Target, an HU family DNA-binding protein from Bacillales: MMKTTEVVNAMAEITGGTKKDAKAHFDAFKEVIVGAVTRGEDVELKGLASFVSKEVAQGTARNPQTGEEIVVPAHRKASAKLAKSLRKF

Starting antibody Fv, numbered sequentially along each chain: VH: QVQLVQSGAEVKKPGASVKVSCKGSGYTFARNDMHWVRQAPGQRLEWIGEIWAITGSTKYNQKFKGRVTLTVDISASTAYMELSSLRSEDTAVYYCARAKLIDYQWIIDIWGQGTLVTVSS VL: DVVMTQSPLSLPVTPGEPASISCRSSQSLQLSNGQIFLNWYLQKPGQSPQLLIYGGSNRASGVPDRFSGSGSGTDFTLKISRVEAEDVGVYYCMQSLLLPYTFGQGTKVEIK

This is the structural model for those sequences.
Amino acid sequence: MMKTTEVVNAMAEITGGTKKDAKAHFDAFKEVIVGAVTRGEDVELKGLASFVSKEVAQGTARNPQTGEEIVVPAHRKASAKLAKSLRKF
Amino acid sequence: QVQLVQSGAEVKKPGASVKVSCKGSGYTFARNDMHWVRQAPGQRLEWIGEIWAITGSTKYNQKFKGRVTLTVDISASTAYMELSSLRSEDTAVYYCARAKLIDYQWIIDIWGQGTLVTVSS
Amino acid sequence: DVVMTQSPLSLPVTPGEPASISCRSSQSLQLSNGQIFLNWYLQKPGQSPQLLIYGGSNRASGVPDRFSGSGSGTDFTLKISRVEAEDVGVYYCMQSLLLPYTFGQGTKVEIK
Repeated sequence: MMKTTEVVNAMAEITGGTKKDAKAHFDAFKEVIVGAVTRGEDVELKGLASFVSKEVAQGTARNPQTGEEIVVPAHRKASAKLAKSLRKF
Repeated sequence: QVQLVQSGAEVKKPGASVKVSCKGSGYTFARNDMHWVRQAPGQRLEWIGEIWAITGSTKYNQKFKGRVTLTVDISASTAYMELSSLRSEDTAVYYCARAKLIDYQWIIDIWGQGTLVTVSS
Repeated sequence: DVVMTQSPLSLPVTPGEPASISCRSSQSLQLSNGQIFLNWYLQKPGQSPQLLIYGGSNRASGVPDRFSGSGSGTDFTLKISRVEAEDVGVYYCMQSLLLPYTFGQGTKVEIK
């Protein structure tokens, strides 16, 4: 399994730069994505992935079998999807 | 030392606009979120909106949608709140407040000194 | 909007005694992963609000350990184990889960 350190080292190899610089850029990238997702904002990284998030208020739903109303608590909903070209092999 | 310094008190007539500034120091302005909160006399604190300095992304309380504009000037480490079509009920102390990302939450941790905006005919 | 309700709204205290402030939300502020989106602020006389507790129970940097936050779901409590004269002011709870963020009415703590 390829871990963060190995990703960062590979970035340094590709750019011909130092591991320190690659780590700084990786950390900045992560900070921007995490910041956006925790604000409930979408991020689209063309050719790679998209991140979708939103905050959902408390609501109600009806059990289709019993007809009983149930409370759906307030929550955050977030997911990540691979770019279309990466999902099809 | 993290500090937020706001512009001075303002007196406005109904229908006018006001623009309050908030200068941040002692931290990396671009990396943090800036919130605006007001308190009218005898009323609760009321959230107006937020702007993420590095992206310029804004979120507004729908109560103020169409009347409030939040902006930043990163090079000056300054955030601005402009409120238009002022009414007497907009008389309040307006605060800017920085939020920092802690444990996957944006936490408001530092507040400006407040700016009194008085709207009177 | 999420309605935040504090009680009591006025809390006269004797120095050295405990104090307790309740905050109730109209909707759960706790996600299924356990995260809580409830913060506590103190506004001392003539000052701006300052952060005391974030995430339901985490003390902010520099906040004395006589302050503690607890609660879950819709019911939250701020406790001061031994009130000191410097603790006077208005205490606010705030939810940061759903827009718009909303505050309680405030609880004025004063020396009797």

All structures and effects described here were predicted by computation, and none was confirmed by experiment.

## Step 1

Heavy-chain L101Y+Y104G was combined with light-chain L31S+F37Y. The original residues lay against target T38, V34, H75 and R76, respectively. The variant was predicted to associate less readily than the starting design, which remained the working design.

Both new tyrosines kept the old contacts, but G104 left V34, S31 only grazed the target, and heavy-chain W106 lost its hold on target G35. Reduced packing may explain the drop, though no single mutation could be blamed.

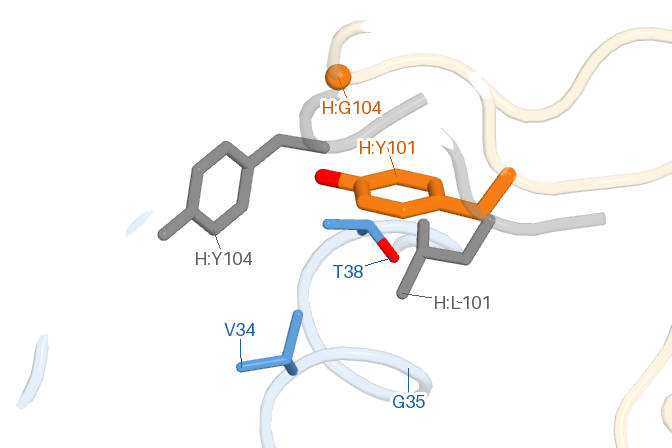
Heavy-chain L101Y+Y104G near target V34, G35 and T38, with old side chains gray, new ones orange and target residues blue. Dashes in these pictures mark polar contacts in a single prediction; the description keeps to bonds found in a majority of the models.

## Step 2

Light-chain L97Y replaced a CDR-L3 leucine that only brushed target E55, A74 and R76. Predicted binding improved, and the mutation entered the working design.

The tyrosine lay against target H75 and R76 and hydrogen-bonded to R76 through both its backbone and its side chain. A longer, hydroxyl-tipped ring apparently reached a strand that leucine could hardly engage.

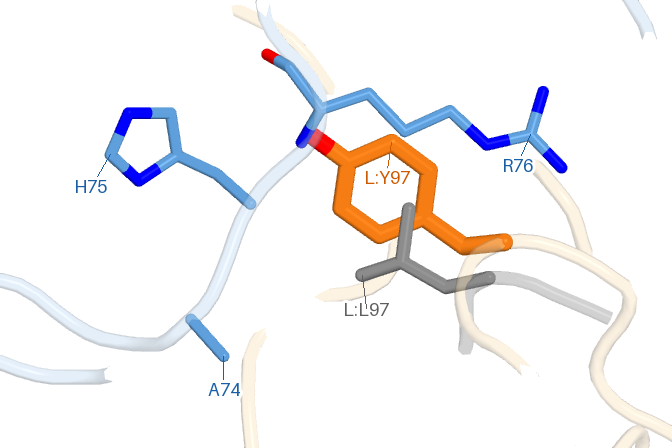
Light-chain L97Y beside target A74, H75 and R76.

## Step 3

Heavy-chain S57Y was paired with light-chain Q27H. S57 had hydrogen-bonded to target R39 and E41, and Q27 to the backbone of target A74. There was reason to expect weaker binding, and the pair was dropped.

H27 kept the A74 bond, whereas Y57 merely rested on E41. Losing the serine's hydrogen bonds was a plausible cost.

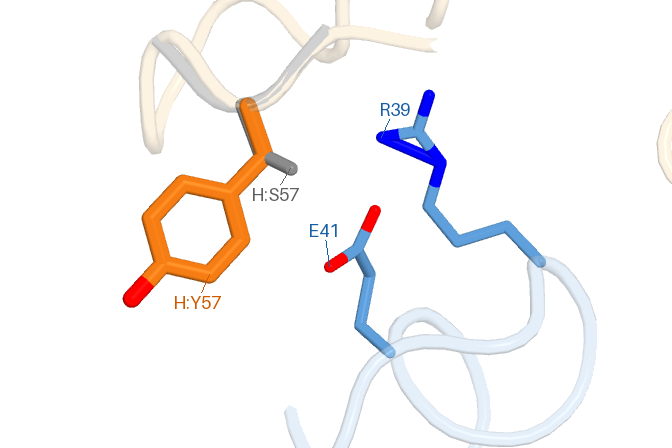
Heavy-chain S57Y beside target R39 and E41.

## Step 4

Light-chain F37Y added a hydroxyl to a CDR-L1 ring that now scarcely reached target R76. It likely made the antibody neither a tighter nor a looser binder, and was not kept. The tyrosine stayed just as marginal, which suggested that its hydroxyl had found no useful partner.

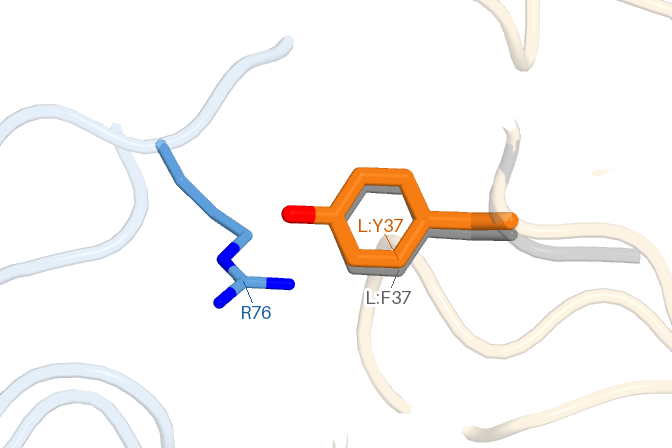
Light-chain F37Y beside target R76.

## Step 5

Heavy-chain T58P came with light-chain L99R. T58 had grazed target R39, while the backbone of L99 hydrogen-bonded to target E55. The prediction was that binding would improve, and both mutations were carried forward.

R99 kept the backbone bond and added a salt bridge to E55 and a hydrogen bond to the backbone of R39. These probably outweighed the repulsion between the two arginines. P58 remained peripheral, but an effect on loop shape could not be excluded.

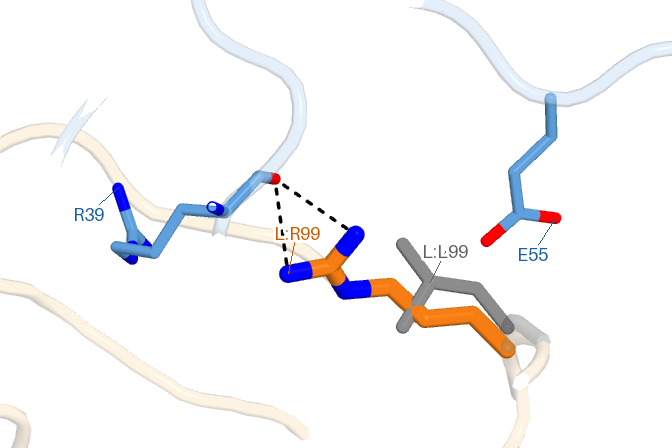
Light-chain L99R with target R39 and E55.

## Step 6

Heavy-chain R31K+W52P+L101G was combined with light-chain Y97R. R31 had formed a salt bridge with target E31, W52 had covered target V32, G35, A36 and R39, L101 had touched target V34, and Y97 had held target H75 and R76. Engineered into the working design, the set greatly loosened predicted binding and was discarded.

The complex could not be modelled reliably, so the new contacts were unknown. Removing aromatic rings from both the helix and strand contacts may have been too disruptive.

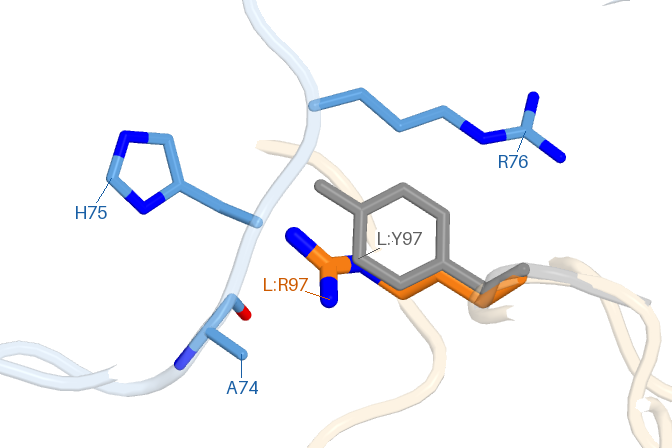
Light-chain Y97R laid onto the working design's pose, near target A74, H75 and R76.

## Step 7

Heavy-chain D33W and light-chain Q27W replaced, respectively, a salt-bridge partner of target R39 and a hydrogen-bond partner of the target A74 backbone. This variant was predicted to associate far less readily and was set aside.

No dependable binding geometry emerged. Tryptophan cannot supply the aspartate's charge, and its bulk may have been hard to fit at either site.

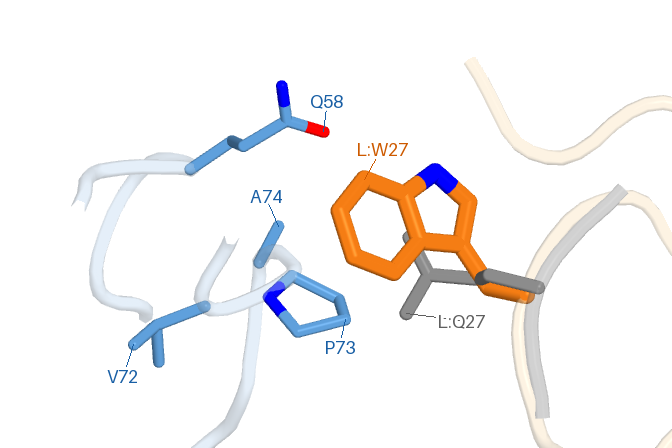
Light-chain Q27W laid onto the working design's pose, near target Q58, V72, P73 and A74.

## Step 8

Heavy-chain Y104G and light-chain R99Y removed a ring resting on target V34 and an arginine paired with target E55. Computed binding suffered, so the working design stood.

Y99 preserved the hydrogen bonds to target R39 and E55 but not the salt bridge. G104 hardly met the helix, and heavy-chain W106 lost packing against target T38 and R39. Either the missing charge or the looser CDR-H3 contact could have been responsible.

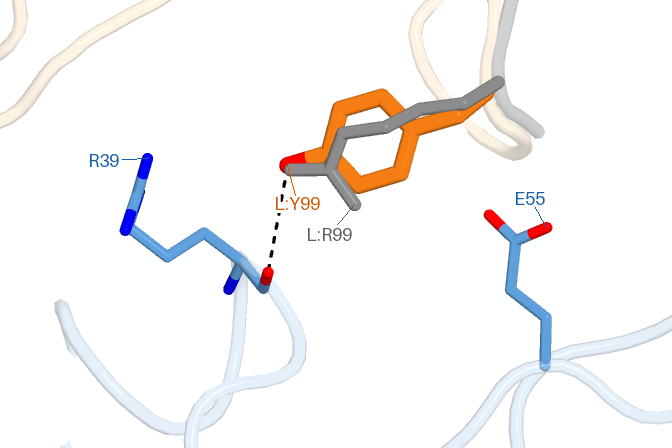
Light-chain R99Y with target R39 and E55.

## Step 9

Heavy-chain Y104T+W106S shrank two CDR-H3 aromatics. Y104 had touched target V34, while W106 had lain across target G35, T38 and R39, hydrogen-bonding to T38 and the G35 backbone. Binding was expected to be weaker, and neither mutation was kept.

T104 met T38 instead, S106 made no lasting contact, and heavy-chain E50 and S57 lost their bonds to R39. Small polar side chains seemed unable to cover the helix face.

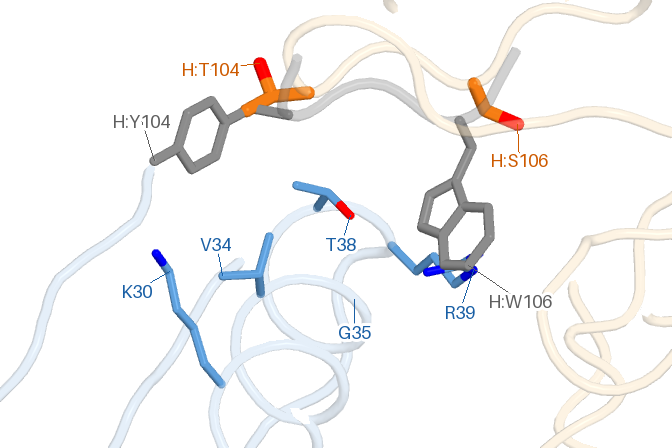
Heavy-chain Y104T+W106S near target K30, V34, G35, T38 and R39.

## Step 10

Heavy-chain E50S removed a CDR-H2 salt bridge to target R39. Predicted binding was neither tighter nor looser, and E50 stayed.

The serine hydrogen-bonded to R39 through backbone and side chain, and heavy-chain T55 settled against target E41. These contacts may have compensated for the lost charge.

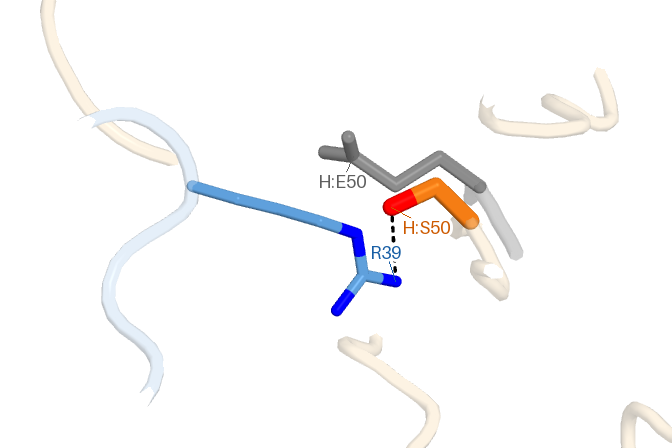
Heavy-chain E50S beside target R39.

## Step 11

Heavy-chain R31S+Y104W+W106M came with light-chain S96N. R31 had paired with target E31, Y104 and W106 had covered the target helix from V34 to R39, and the S96 backbone had bonded to target R76. Modelling indicated that binding would be compromised, and the set was dropped.

W104 and N96 kept their predecessors' contacts, but S31 only skimmed E31 and M106 only skimmed target T38. Those two mutations were the likelier causes.

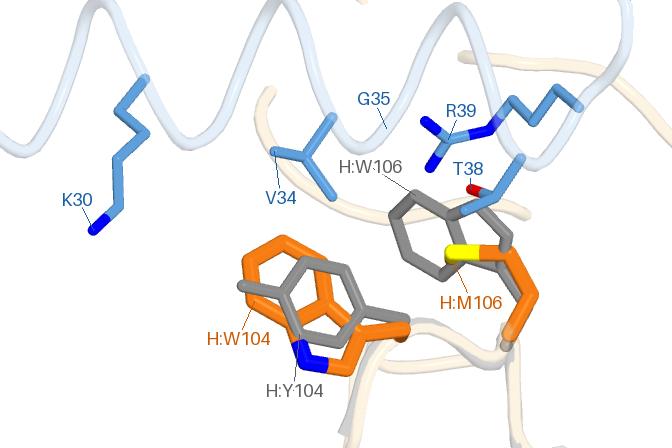
Heavy-chain Y104W+W106M near target K30, V34, G35, T38 and R39.

## Step 12

Light-chain Y97L+R99F altered the CDR-L3 residues holding target H75 and R76, and target R39 and E55, respectively. In the working design, the pair sharply loosened computed binding and was rejected.

Only their backbone hydrogen bonds to R76 and E55 survived, and heavy-chain D33 lost its salt bridge to R39. Purely hydrophobic side chains appeared poorly suited to this charged surface.

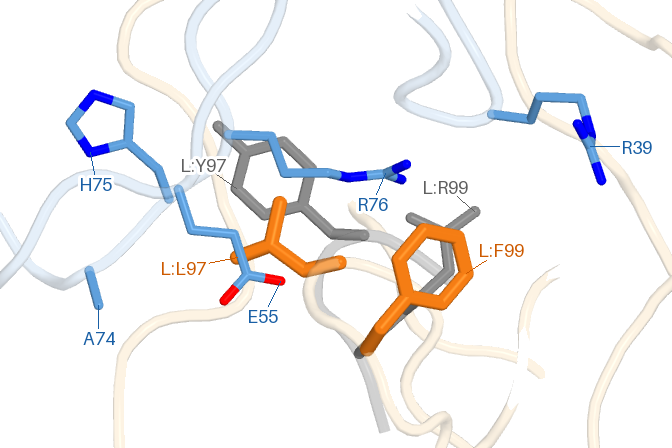
Light-chain Y97L+R99F with target R39, E55, A74, H75 and R76.

## Step 13

Light-chain F37Y was tried again, now with the step 5 mutations present and F37 still at the fringe of target R76. The variant was predicted to associate about as readily as the working design and was not adopted. Y37 and light-chain L98 both settled against R76, but the extra contact brought no clear benefit.

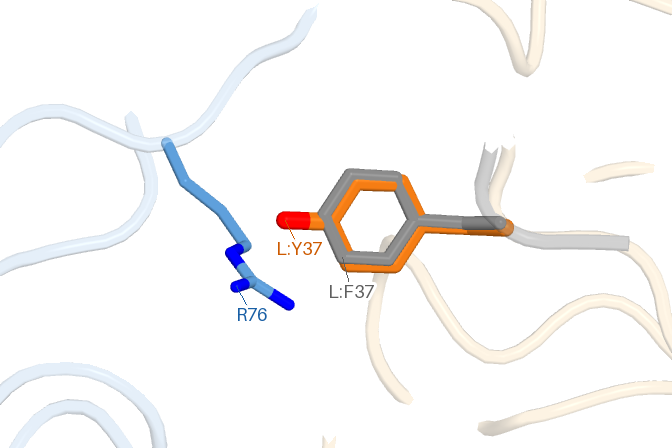
Light-chain F37Y next to target R76.

## Step 14

Heavy-chain R31K+S57N was combined with light-chain Q27S+Y101L. R31 had paired with target E31, S57 had bonded to target R39 and E41, Q27 had bonded to target A74, and Y101 had grazed target R76. Predicted binding suffered badly, and the set was discarded.

N57 kept the hydrogen bonds, but K31 lost the salt bridge, and S27 and light-chain L101 had no stable contact. Light-chain Y97 also lost part of its grip on target H75 and R76. Several losses probably added up.

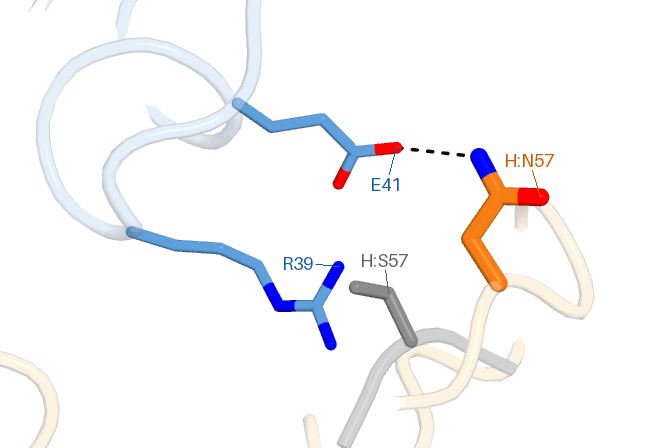
Heavy-chain S57N beside target R39 and E41.

## Step 15

Heavy-chain K59H and light-chain F37E replaced a lysine lying against target R39 and a ring at the edge of target R76. There was reason to expect weaker binding, so neither was kept.

H59 hydrogen-bonded to target E41 and E37 formed a salt bridge with R76, but light-chain Y97 lost its packing and side-chain bond there. The new charge pair may have displaced a more valuable interaction.

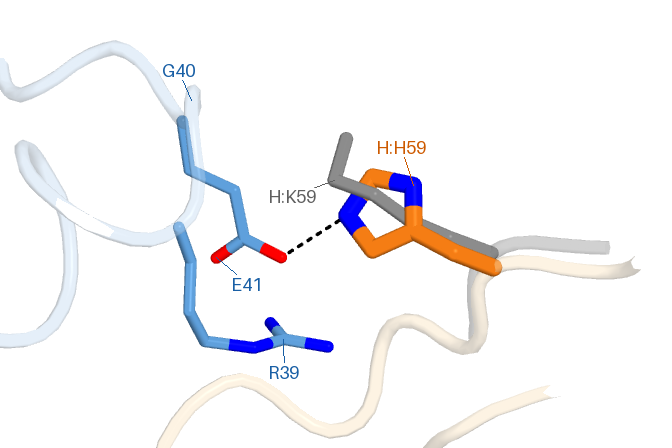
Heavy-chain K59H near target R39, G40 and E41.

## Step 16

Heavy-chain N32D+E50S+T55I came with light-chain F37Y. N32 had no consistent contact, E50 had paired with target R39, T55 had brushed target R39 and E41, and F37 had brushed target R76. The set was predicted to make a tighter binder, and all four entered the working design.

S50 hydrogen-bonded to R39, I55 rested on E41, and light-chain Y37 and L98 met R76, while D32 still lacked a steady contact. E50S and F37Y had each been neutral alone, so the gain may have come from I55 packing, an indirect effect of D32, or the combination.

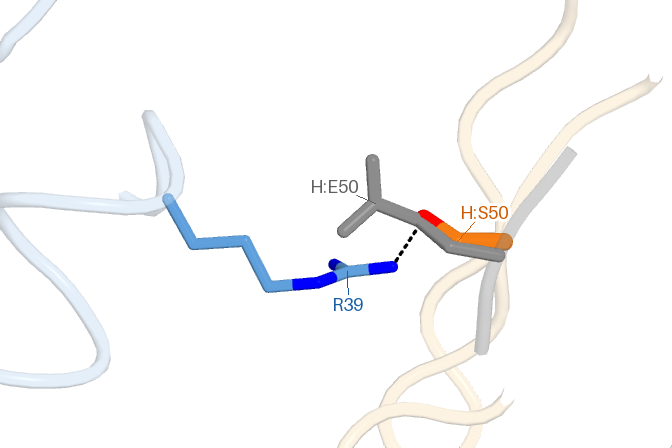
Heavy-chain E50S next to target R39.

## Step 17

Heavy-chain Y104G+W106Y changed the rings covering target V34 and target G35, T38 and R39. By prediction, binding would be severely compromised, and the pair was dropped.

G104 fell out of contact, Y106 engaged only R39, and heavy-chain S50 and S57 lost their bonds to that arginine. With Y104 gone, tyrosine seemed unable to stand in for the broader tryptophan.

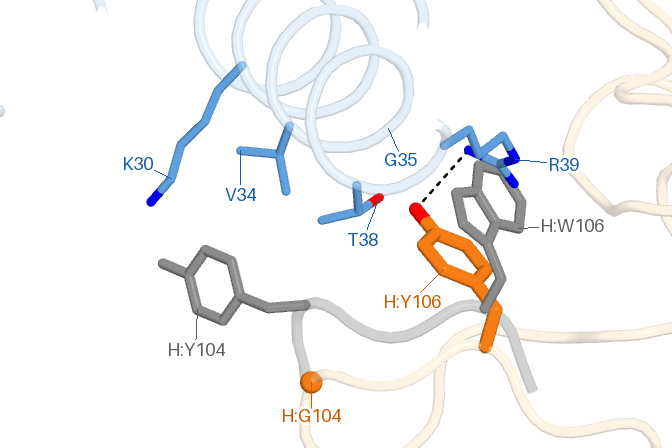
Heavy-chain Y104G+W106Y near target K30, V34, G35, T38 and R39.

## Step 18

Light-chain Y97F removed the hydroxyl from the tyrosine that lay against target H75 and R76 and hydrogen-bonded to R76. The mutation loosened modelled binding and was not kept.

F97 retained only the H75 contact, and light-chain L98 also slipped off R76. This isolated change suggested that the hydroxyl's bond to the target backbone helped position the loop.

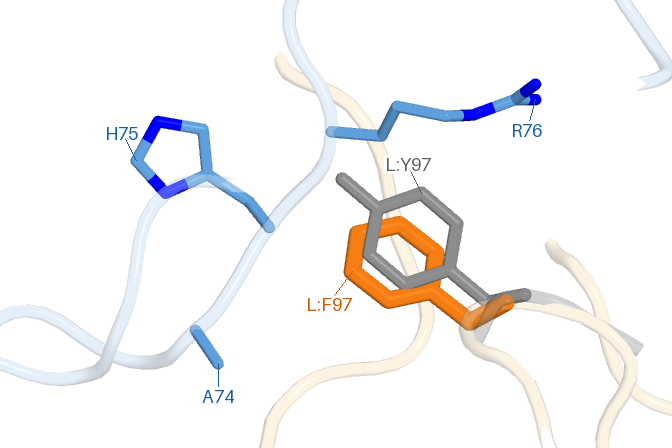
Light-chain Y97F beside target A74, H75 and R76.

## What the predictions favored

The best design came from step 16 and was predicted to bind far better than the start. It carried heavy-chain N32D+E50S+T55I+T58P and light-chain F37Y+L97Y+L99R.

Final sequence: VH: QVQLVQSGAEVKKPGASVKVSCKGSGYTFARDDMHWVRQAPGQRLEWIGSIWAIIGSPKYNQKFKGRVTLTVDISASTAYMELSSLRSEDTAVYYCARAKLIDYQWIIDIWGQGTLVTVSS VL: DVVMTQSPLSLPVTPGEPASISCRSSQSLQLSNGQIYLNWYLQKPGQSPQLLIYGGSNRASGVPDRFSGSGSGTDFTLKISRVEAEDVGVYYCMQSYLRPYTFGQGTKVEIK

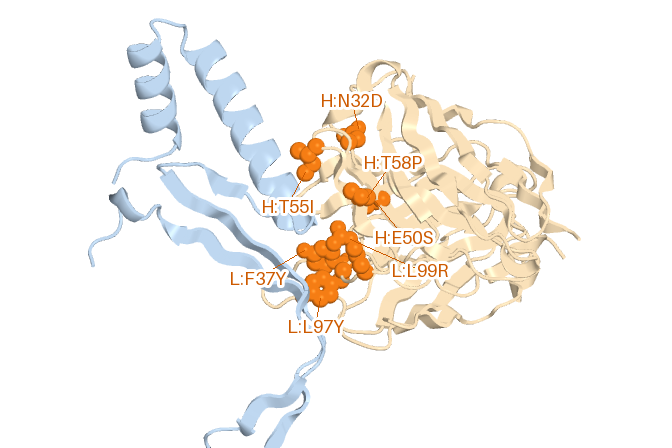
The final complex, with the target pale blue, the binder pale orange and side chains that differ from the start as orange spheres.

On the target helix, the predictions favored broad aromatic cover from heavy-chain W52, Y104 and W106, with heavy-chain R31 paired to target E31. Target R39 was best surrounded by heavy-chain D33 and compact hydrogen-bonding residues such as S57. Heavy-chain position 50 accepted glutamate or serine, and heavy-chain I55 fitted against target E41. Apart from position 50, these preferences were inferred from grouped mutations.

On the target strands, the clearest preference was for tyrosine at light-chain 97, with its ring against target H75 and R76 and its hydroxyl bonded to the R76 backbone. Arginine at light-chain 99 appeared to suit target E55, while light-chain 37 accepted phenylalanine or tyrosine.

The predictions argued against removing the light-chain Y97 hydroxyl. They also disfavored combinations that shrank the heavy-chain aromatics, put bulky rings at heavy-chain 33 or 57, or removed the charge at light-chain 99. A new salt bridge was no guarantee of better predicted binding when established contacts were lost alongside it.